Nanobody substitutions against enterobactin synthase component D

Target, enterobactin synthase component D from Hyphomicrobiales: MSLLATLFEPGVGVATADPSRPAASLYPAEEAFVSHAVEQRRREFAIGRDCARMAMRTLGIPAQAVPAGGDRAPIWPDGIVGSISHCDGLCGAVVARRAHGFRSLGLDIEPASPLDDDLMDAICTGQEIDWLEALPACQSGLMARAIFSAKETVYKTQYPLSGQLIDFHAVSIRLDMAAARFAATFHVNASPFRVDEQLQGRFAIDAGFIVTAMALKSVQAKTARQEFTTWA

Starting nanobody (VHH): EVQLVESGGGLVQPGGSLRLSCTTSTSIFSLLRLGWYRQAPGKQRELVASIRTSGRTDYADSMKGRFTISRDNARNTVFLEMNNLTTEDTAVYYCNARRPVFGRGTNDYWGQGTQVTVSS

Computed backbone of the complex, before any changes:
Amino acid sequence: MSLLATLFEPGVGVATADPSRPAASLYPAEEAFVSHAVEQRRREFAIGRDCARMAMRTLGIPAQAVPAGGDRAPIWPDGIVGSISHCDGLCGAVVARRAHGFRSLGLDIEPASPLDDDLMDAICTGQEIDWLEALPACQSGLMARAIFSAKETVYKTQYPLSGQLIDFHAVSIRLDMAAARFAATFHVNASPFRVDEQLQGRFAIDAGFIVTAMALKSVQAKTARQEFTTWA
Amino acid sequence: EVQLVESGGGLVQPGGSLRLSCTTSTSIFSLLRLGWYRQAPGKQRELVASIRTSGRTDYADSMKGRFTISRDNARNTVFLEMNNLTTEDTAVYYCNARRPVFGRGTNDYWGQGTQVTVSS
């Protein structure tokens, strides 16, 4: 079972890939985004799209193009939501059907290494820095990287719904290391999200990676699930 | 939007000193990595000094010991103190600010520049 599969509920298609392997050819609609990119950037894009198609296959979704928009976000097939992430050593993609109650998915993969010192104030809020400083010194840099990853995941989750280019301080993260969950609190309005609204996510630190994950469900799908049965 | 306004340039004799200032009204000043660059006629723009959000500084090798960068987050101001100036320091000096953005990119902001002329 992949590291990603443990972070998402049933109904989410997940795939991982080794980014060092050769990527398949891109669809014509995908090539437009990377037609002027350097080879390394083109390869990273292609492997991410391979991973997205593998995730789609797990849900019976036929292979097809997943272009990038002008905002660099993936353009998923009608009725599909998803997220793609990669770092050195791991590429991942997650997808789900909107008809199954998924409004948005967020995924971020980071190396399990300390956050660079010069990024701390730019990414972490004062409250987050206070929390980090209370940790054993050997953990604080790694946990700061986990906060960064959680914020990337929140950004990817909220952006398809709000269209807002929020910054790192627009959201604060509280990690629950024992439960392997995180809570994200908005400090700005980014309609449909409101100030003080919380979103819940999950994370794992394993095999040299940090992975953060979020799945946002619709109200209509929640009602339908309640009518059938409780499931785990 | 970050708008940067430089001041403090001018004419100075060799061996002299100047203090450049760069101000902005942005609420995110404390989150910015700040720097000074310069461009002499016919040359490429080059880094002079930068100062991180942490206060750590980096200097181009030829400026070490003569130039000092500092920041005042309460006044939204970054400074460049230039000492022992030579004619080779004649250039337009530009204030730069940058910050990380989601998707692992950066936003860069540039001032209009201030002229520093070192001549007798």

The target site was largely helical and rich in acidic residues, including Asp117, Asp118 and Asp121 in one stretch, along with Asp108, Glu110, Glu152 and Asp167. Its nonpolar and aromatic residues included Leu119, Ala122, Ile123, Tyr155, Ile166 and Phe168. Numbering is sequential along each chain and follows no antibody scheme.

All structures and effects described here were computed, and none was confirmed by experiment. Each mutant was made from the running best and compared with it, beginning with the starting nanobody, which could not be placed on the target with confidence.

1. For S54N+G103N+R104Y, predicted affinity fell relative to the starting design. The substitutions put amides in CDR2 and CDR3 and exchanged a positive charge in CDR3 for an aromatic ring. Neither design had a reliable pose, so no contact explained the drop, and the starting design stayed the running best.

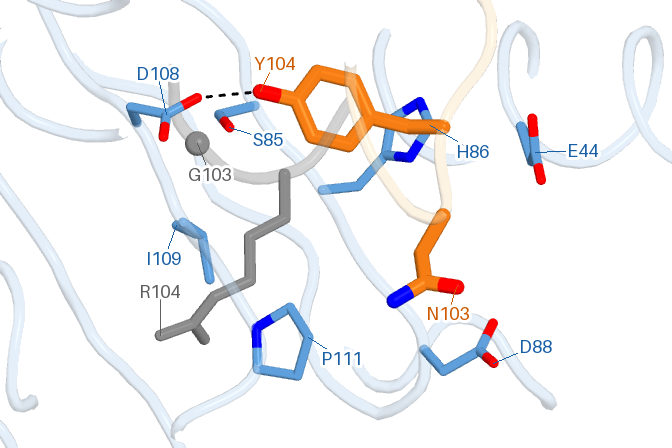
G103N+R104Y near target His86, Asp108 and Ile109, with the old binder laid onto the new pose, old side chains in gray, new ones in orange and target residues in blue. Here and below, any dashes link polar atoms that lie close in one sampled model; only those that persist from model to model count as bonds in the text.

2. Following L31W+F102W, the modelled complex showed impaired binding. Tryptophan added bulk to both CDR1 and CDR3, but the nanobody's placement remained uncertain and neither substitution could be singled out. The pair was not kept.

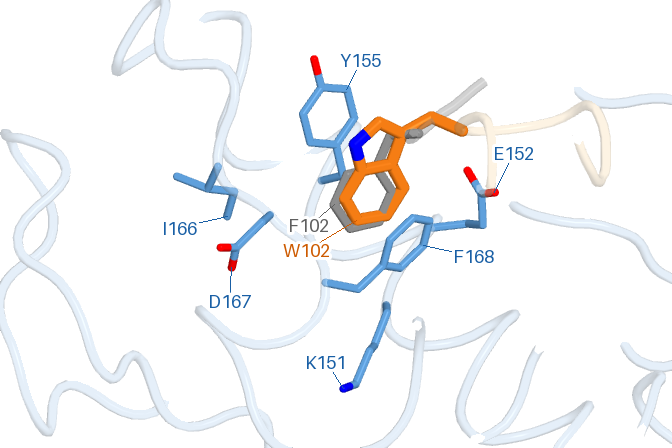
F102W near target Lys151, Glu152, Tyr155 and Phe168.

3. The computed effect of R33N+S54R on binding was favorable, and this mutant became the running best. It also had a well-defined pose. In CDR2, Arg54 lay against target Asp121 and formed a salt bridge and a backbone hydrogen bond with it, while Asn33 in CDR1 only grazed target Asp118. The pair in effect moved a positive charge between loops, plausibly to a better spot for meeting the acidic helix, though the two substitutions were not tested separately.

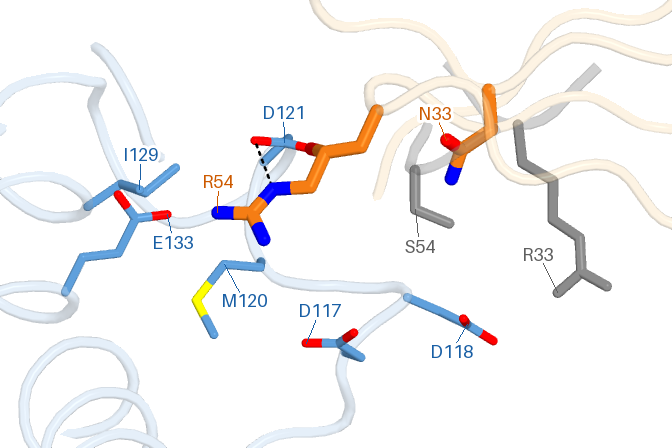
R33N+S54R near target Asp117, Asp118 and Asp121.

4. Here L31A+G103P lowered predicted binding and was dropped. In the running best, binder Leu31 rested on target His169, and the backbone of binder Gly103 hydrogen-bonded to target Glu152. The mutant could not be placed reliably. Alanine offers less packing surface, and proline restricts the backbone and lacks an amide hydrogen, so either could have contributed.

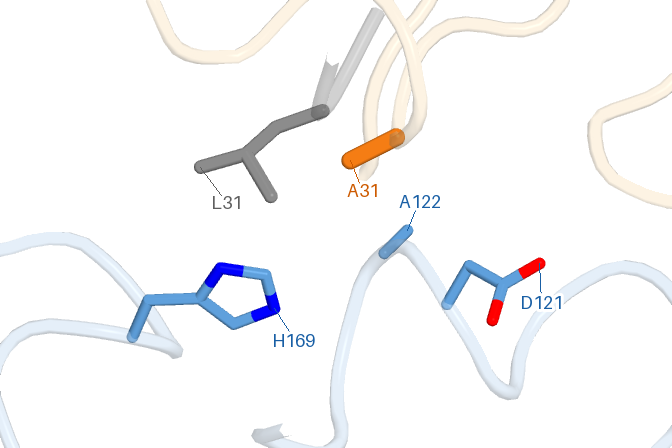
L31A near target Asp121, Ala122 and His169.

5. Checked in silico, R52L+P100I+F102Y looked like a downgrade, and the running best stood. Binder Arg52 had formed a salt bridge with target Asp118, and binder Pro100 had sat against target Ala122 and Phe168. Binder Phe102 had nestled among target Lys151, Glu152, Tyr155, Ile166, Asp167 and Phe168. The mutant removed a charge, freed the CDR3 backbone and added a hydroxyl all at once, and without a trustworthy pose the cause remained open.

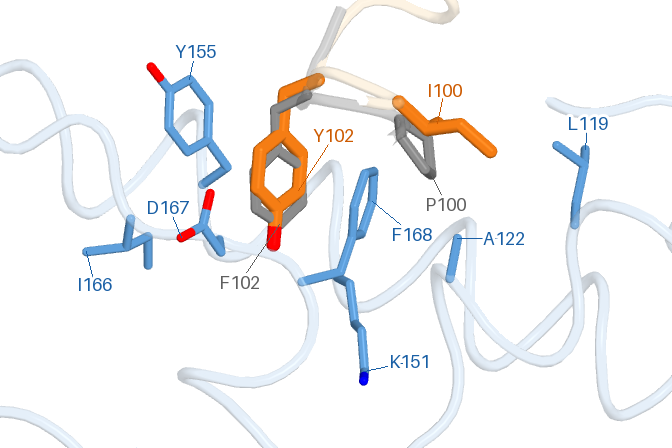
P100I+F102Y near target Leu119, Ala122, Tyr155 and Phe168.

6. For T53V+R54P+R56I, predicted affinity fell sharply, and the mutant was set aside. Binder Thr53 and Arg54 had both hydrogen-bonded to target Asp121, with Arg54 adding a salt bridge, whereas binder Arg56 had no consistent partner. No dependable pose emerged. Stripping a hydroxyl and two positive charges from CDR2 probably left it poorly matched to the acidic helix.

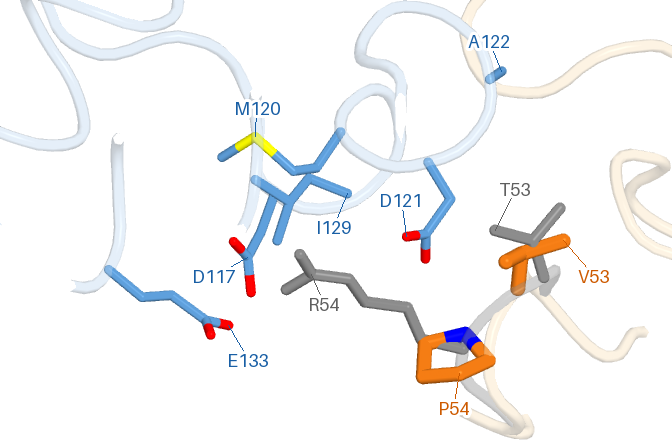
T53V+R54P laid onto the earlier design's pose, near target Asp117, Met120 and Asp121.

7. Following T53R+R56K+F102M, modelled binding was impaired, and nothing was carried forward. Arginine replaced the small hydroxyl side chain that had bonded to target Asp121, lysine preserved the charge at binder position 56, and methionine replaced the ring lying against target Tyr155 and Phe168. Crowding at position 53 was one possibility, but the pose was too uncertain to assign a cause.

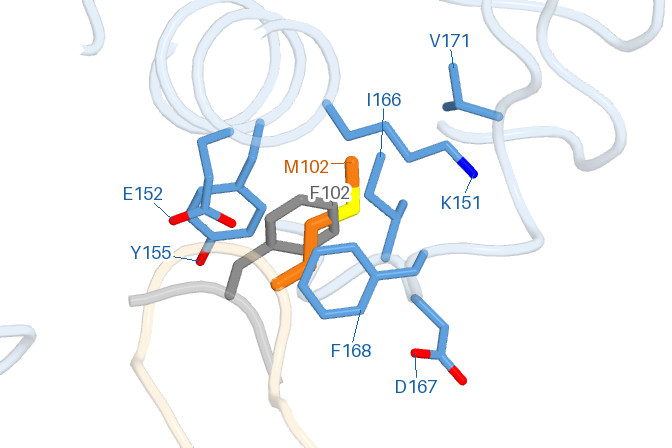
F102M near target Lys151, Tyr155, Phe168 and Val171.

8. The predicted effect of V101M+G103N was strongly unfavorable, so the running best was unchanged. Binder Val101 had only brushed target Phe168, and binder Gly103 had reached target Glu152 through its backbone. Those modest contacts did not account for so large a loss. Two bigger side chains may have disturbed the shape of CDR3, but the mutant gave no reliable pose in which to check this.

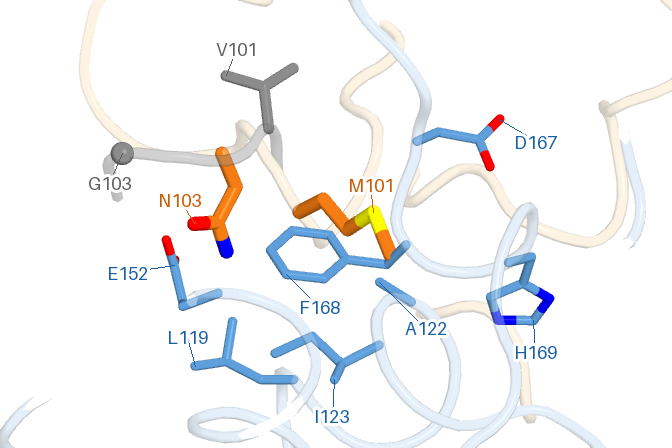
V101M+G103N laid onto the earlier design's pose, near target Glu152, Asp167 and Phe168.

9. Here F102M+R104K raised predicted binding, and both substitutions entered the running best. Binder Met102 kept the phenylalanine's contacts with target Lys151, Tyr155, Ile166, Asp167 and Phe168, giving up only Glu152. Binder Lys104 retained the arginine's salt bridges to target Asp108 and Glu110. It also gained a hydrogen bond to the backbone of target Ile109, plus packing and a backbone hydrogen bond with target Glu152. Lysine's compact charged tip may have fitted this acidic cluster better than arginine's broad one. F102M had also been part of mutant 7, so its own contribution was unclear.

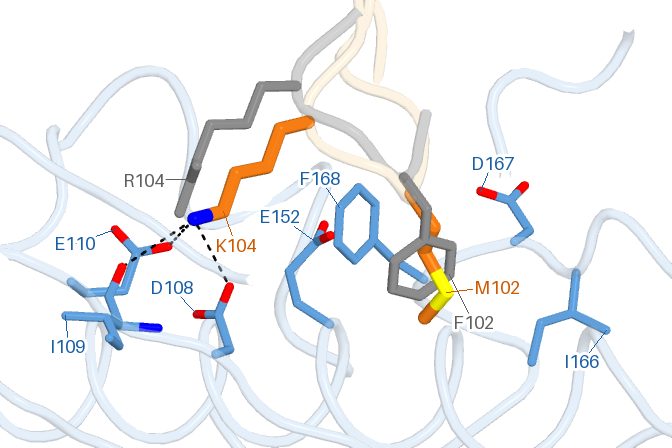
F102M+R104K near target Asp108, Ile109, Glu110, Glu152 and Phe168.

10. In silico, V101Q looked like a severe downgrade and was discarded. Binder Val101 had made only glancing contact with target Glu152 and Phe168, yet this substitution alone left the nanobody without a well-defined placement. The small, branched, nonpolar valine may have supported the conformation of CDR3 in a way that the longer, polar glutamine could not. That reading also fitted the loss in mutant 8, which carried a long methionine here.

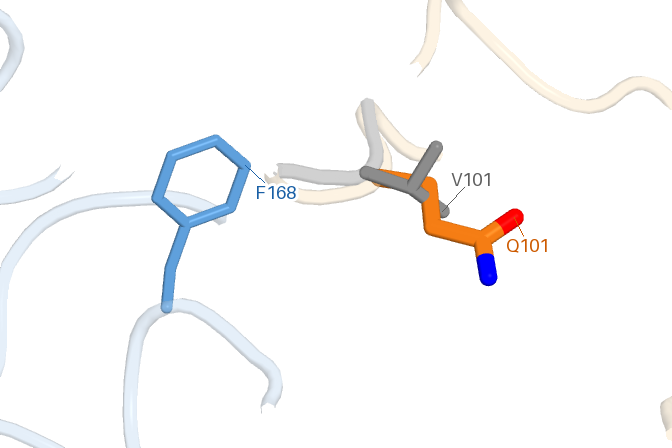
V101Q near target Phe168.

11. For R52T, predicted affinity rose, making this mutant the running best. Binder Arg52 had both packed against target Asp118 and formed a salt bridge with it, whereas Thr52 kept only the packing. The gain belonged to this substitution, but the contacts did not explain it. A shorter side chain may have let CDR2 settle against the helix with less crowding among its arginines.

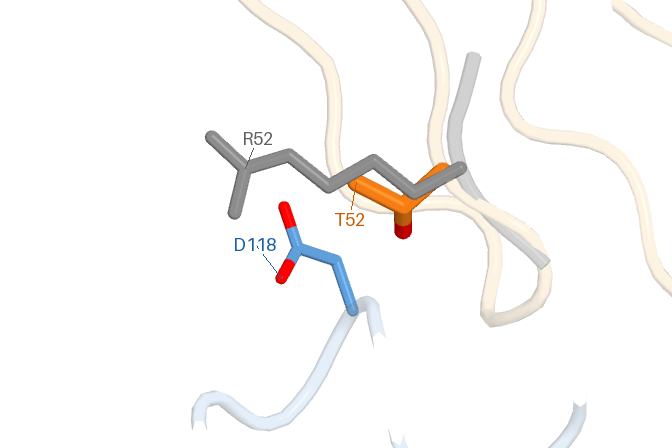
R52T near target Asp118.

12. Following T53S+R99I, the modelled complex showed greatly impaired binding, and the pair was rejected. Binder Ser53 lost the threonine's hydrogen bond to target Asp121 and only skimmed target Asp118. Binder Ile99 lost the arginine's salt bridge to target Asp167 and scarcely reached target Ala122. Binder Leu31 also came away from Ala122. Losing polar anchors in two loops probably loosened the interface, though their shares could not be separated.

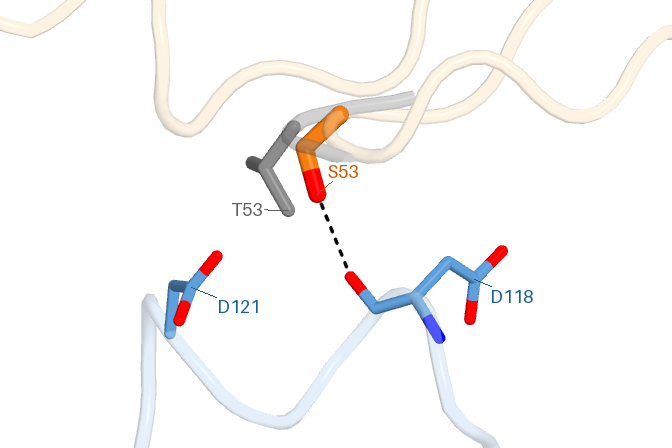
T53S near target Asp118 and Asp121.

13. The computed effect of L31F+P100G on binding was highly unfavorable, and the running best stood. Binder Leu31 had lain against target Asp121, Ala122 and His169, while binder Pro100 had covered target Leu119, Ala122 and Phe168. The mutant had no credible pose. Glycine would be expected to uncover that nonpolar patch and make CDR3 more flexible, although an effect of the phenylalanine could not be excluded.

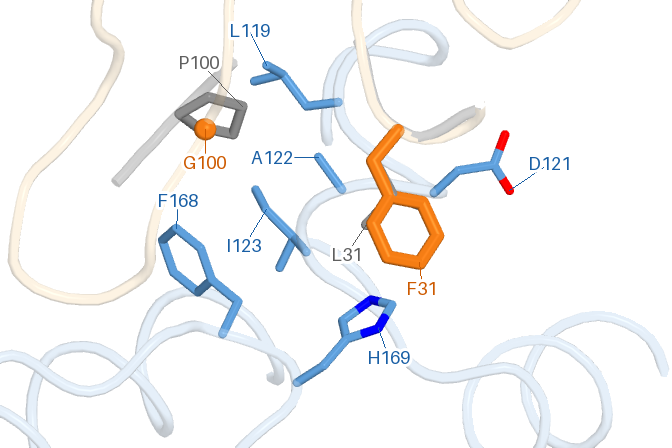
L31F+P100G laid onto the earlier design's pose, near target Leu119, Ala122, Phe168 and His169.

14. Here L31W+G103N+D108E raised predicted binding, and all three were carried forward. Binder Trp31 packed against target Ala122 and His169, without the leucine's contact with Asp121. Binder Asn103 preserved the backbone hydrogen bond to target Glu152 and added packing against target Tyr155. The binder's own residue 108 had no steady target contact before or after, and binder Lys104 stopped packing against Glu152. The broad indole ring and the new Tyr155 contact were plausible contributors. However, L31W and G103N had each appeared in poorer mutants, so any benefit may have been masked there or depended on the surrounding sequence.

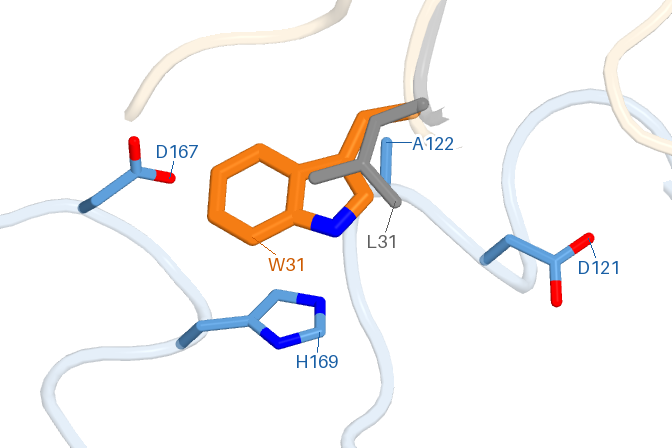
L31W near target Asp121, Ala122, Asp167 and His169.

15. Checked in silico, R56Y looked like a major downgrade and was not kept. Binder Arg56, which had lacked a steady partner in an earlier running best, by now formed a salt bridge with target Asp118. With neutral tyrosine, the nanobody could no longer be placed confidently. Arg56 may have taken over the charge pairing once supplied by Arg52, which would explain the cost of removing it.

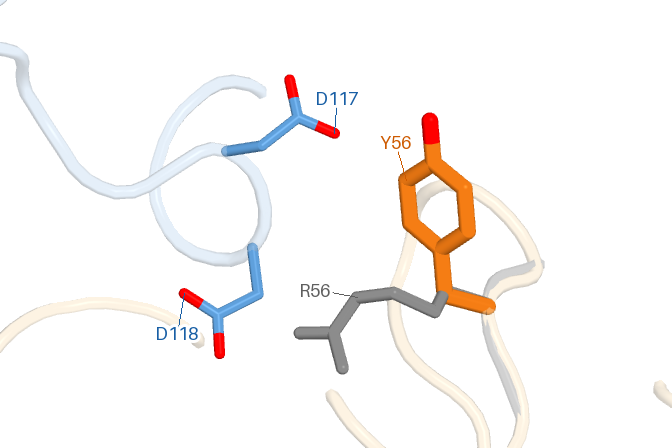
R56Y laid onto the earlier design's pose, near target Asp117 and Asp118.

16. For R99Y+P100R, predicted affinity fell far below that of the running best, which was retained. Binder Tyr99 made only a faint contact with target Asp167 in place of the salt bridge. Binder Arg100 still met target Leu119 and Phe168 but lost the proline's contacts with Ala122 and Ile123. In CDR2, Thr53 left target Asp121 and hydrogen-bonded to the backbone of target Asp118. Shifting the positive charge by one residue apparently set it against nonpolar surface and disturbed the fit beyond CDR3.

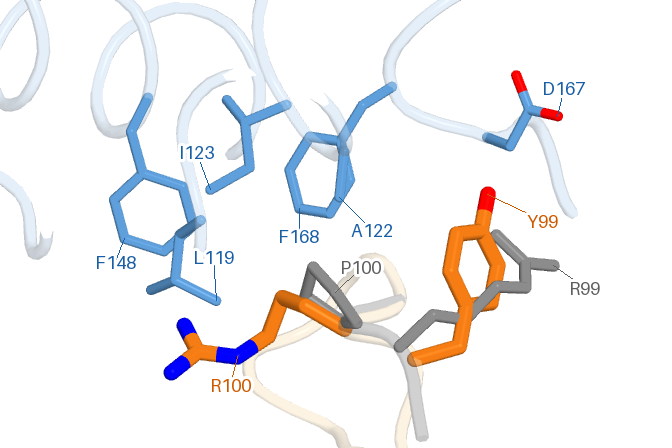
R99Y+P100R near target Leu119, Ala122, Ile123, Asp167 and Phe168.

17. Following R56E+N103K, modelled binding was severely impaired, and the mutant was dropped. Binder Arg56 had paired with target Asp118, and binder Asn103 had engaged target Glu152 and Tyr155. The new pose was unreliable. Glutamate at position 56 would be expected to repel Asp118, consistent with the need for positive charge suggested by R56Y, but the long lysine could also have disrupted CDR3.

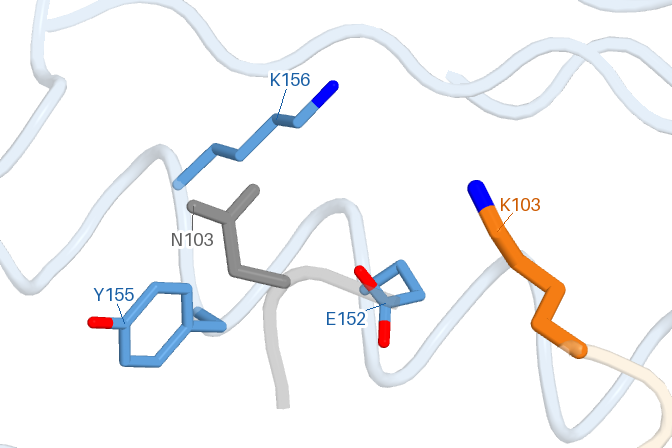
N103K laid onto the earlier design's pose, near target Glu152, Tyr155 and Lys156.

The best design overall was mutant 14, which carried L31W+R33N+R52T+S54R+F102M+G103N+R104K+D108E. It had a confidently modelled interface and was predicted to bind far better than the starting nanobody.

Final sequence: EVQLVESGGGLVQPGGSLRLSCTTSTSIFSWLNLGWYRQAPGKQRELVASITTRGRTDYADSMKGRFTISRDNARNTVFLEMNNLTTEDTAVYYCNARRPVMNKGTNEYWGQGTQVTVSS

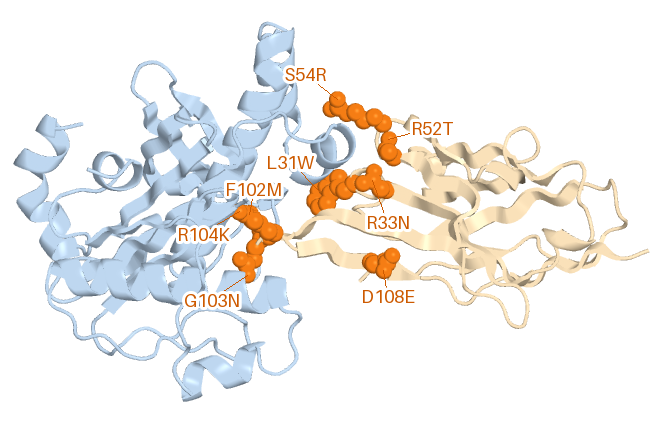
The whole final complex, with the target in pale blue, the binder in pale orange and the side chains that differ from the start as orange spheres.

The predictions favored a binder that met the target's acidic groups with precisely placed positive charges and covered its nonpolar surface with CDR3. On the acidic helix, binder Arg54 paired with target Asp117 and Asp121, and binder Arg56 with target Asp118. Smaller polar binder residues completed that face: Thr53 hydrogen-bonded to Asp121, Thr52 rested on Asp118, and Asn33 bonded to the Asp118 backbone. In CDR3, Arg99 paired with target Asp167, and Lys104 with target Asp108 and Glu110.

For packing, the favored design had proline at binder position 100 against target Leu119, Ala122, Ile123 and Phe168, and a sizeable hydrophobic residue at 102, here methionine, against target Tyr155, Ile166 and Phe168. A large nonpolar side chain at 31 covered target Ala122 and His169. Glycine or asparagine at 103 allowed the backbone hydrogen bond to target Glu152.

The clearest things to avoid, each predicted from a single substitution, were a long polar residue in place of binder Val101 and the loss of Arg56 once it was paired. Mutants that replaced binder Thr53, Arg99 or Pro100 also always fared worse, though each carried other changes too. More positive charge was not automatically better, since the predictions preferred threonine at position 52 to a salt-bridging arginine.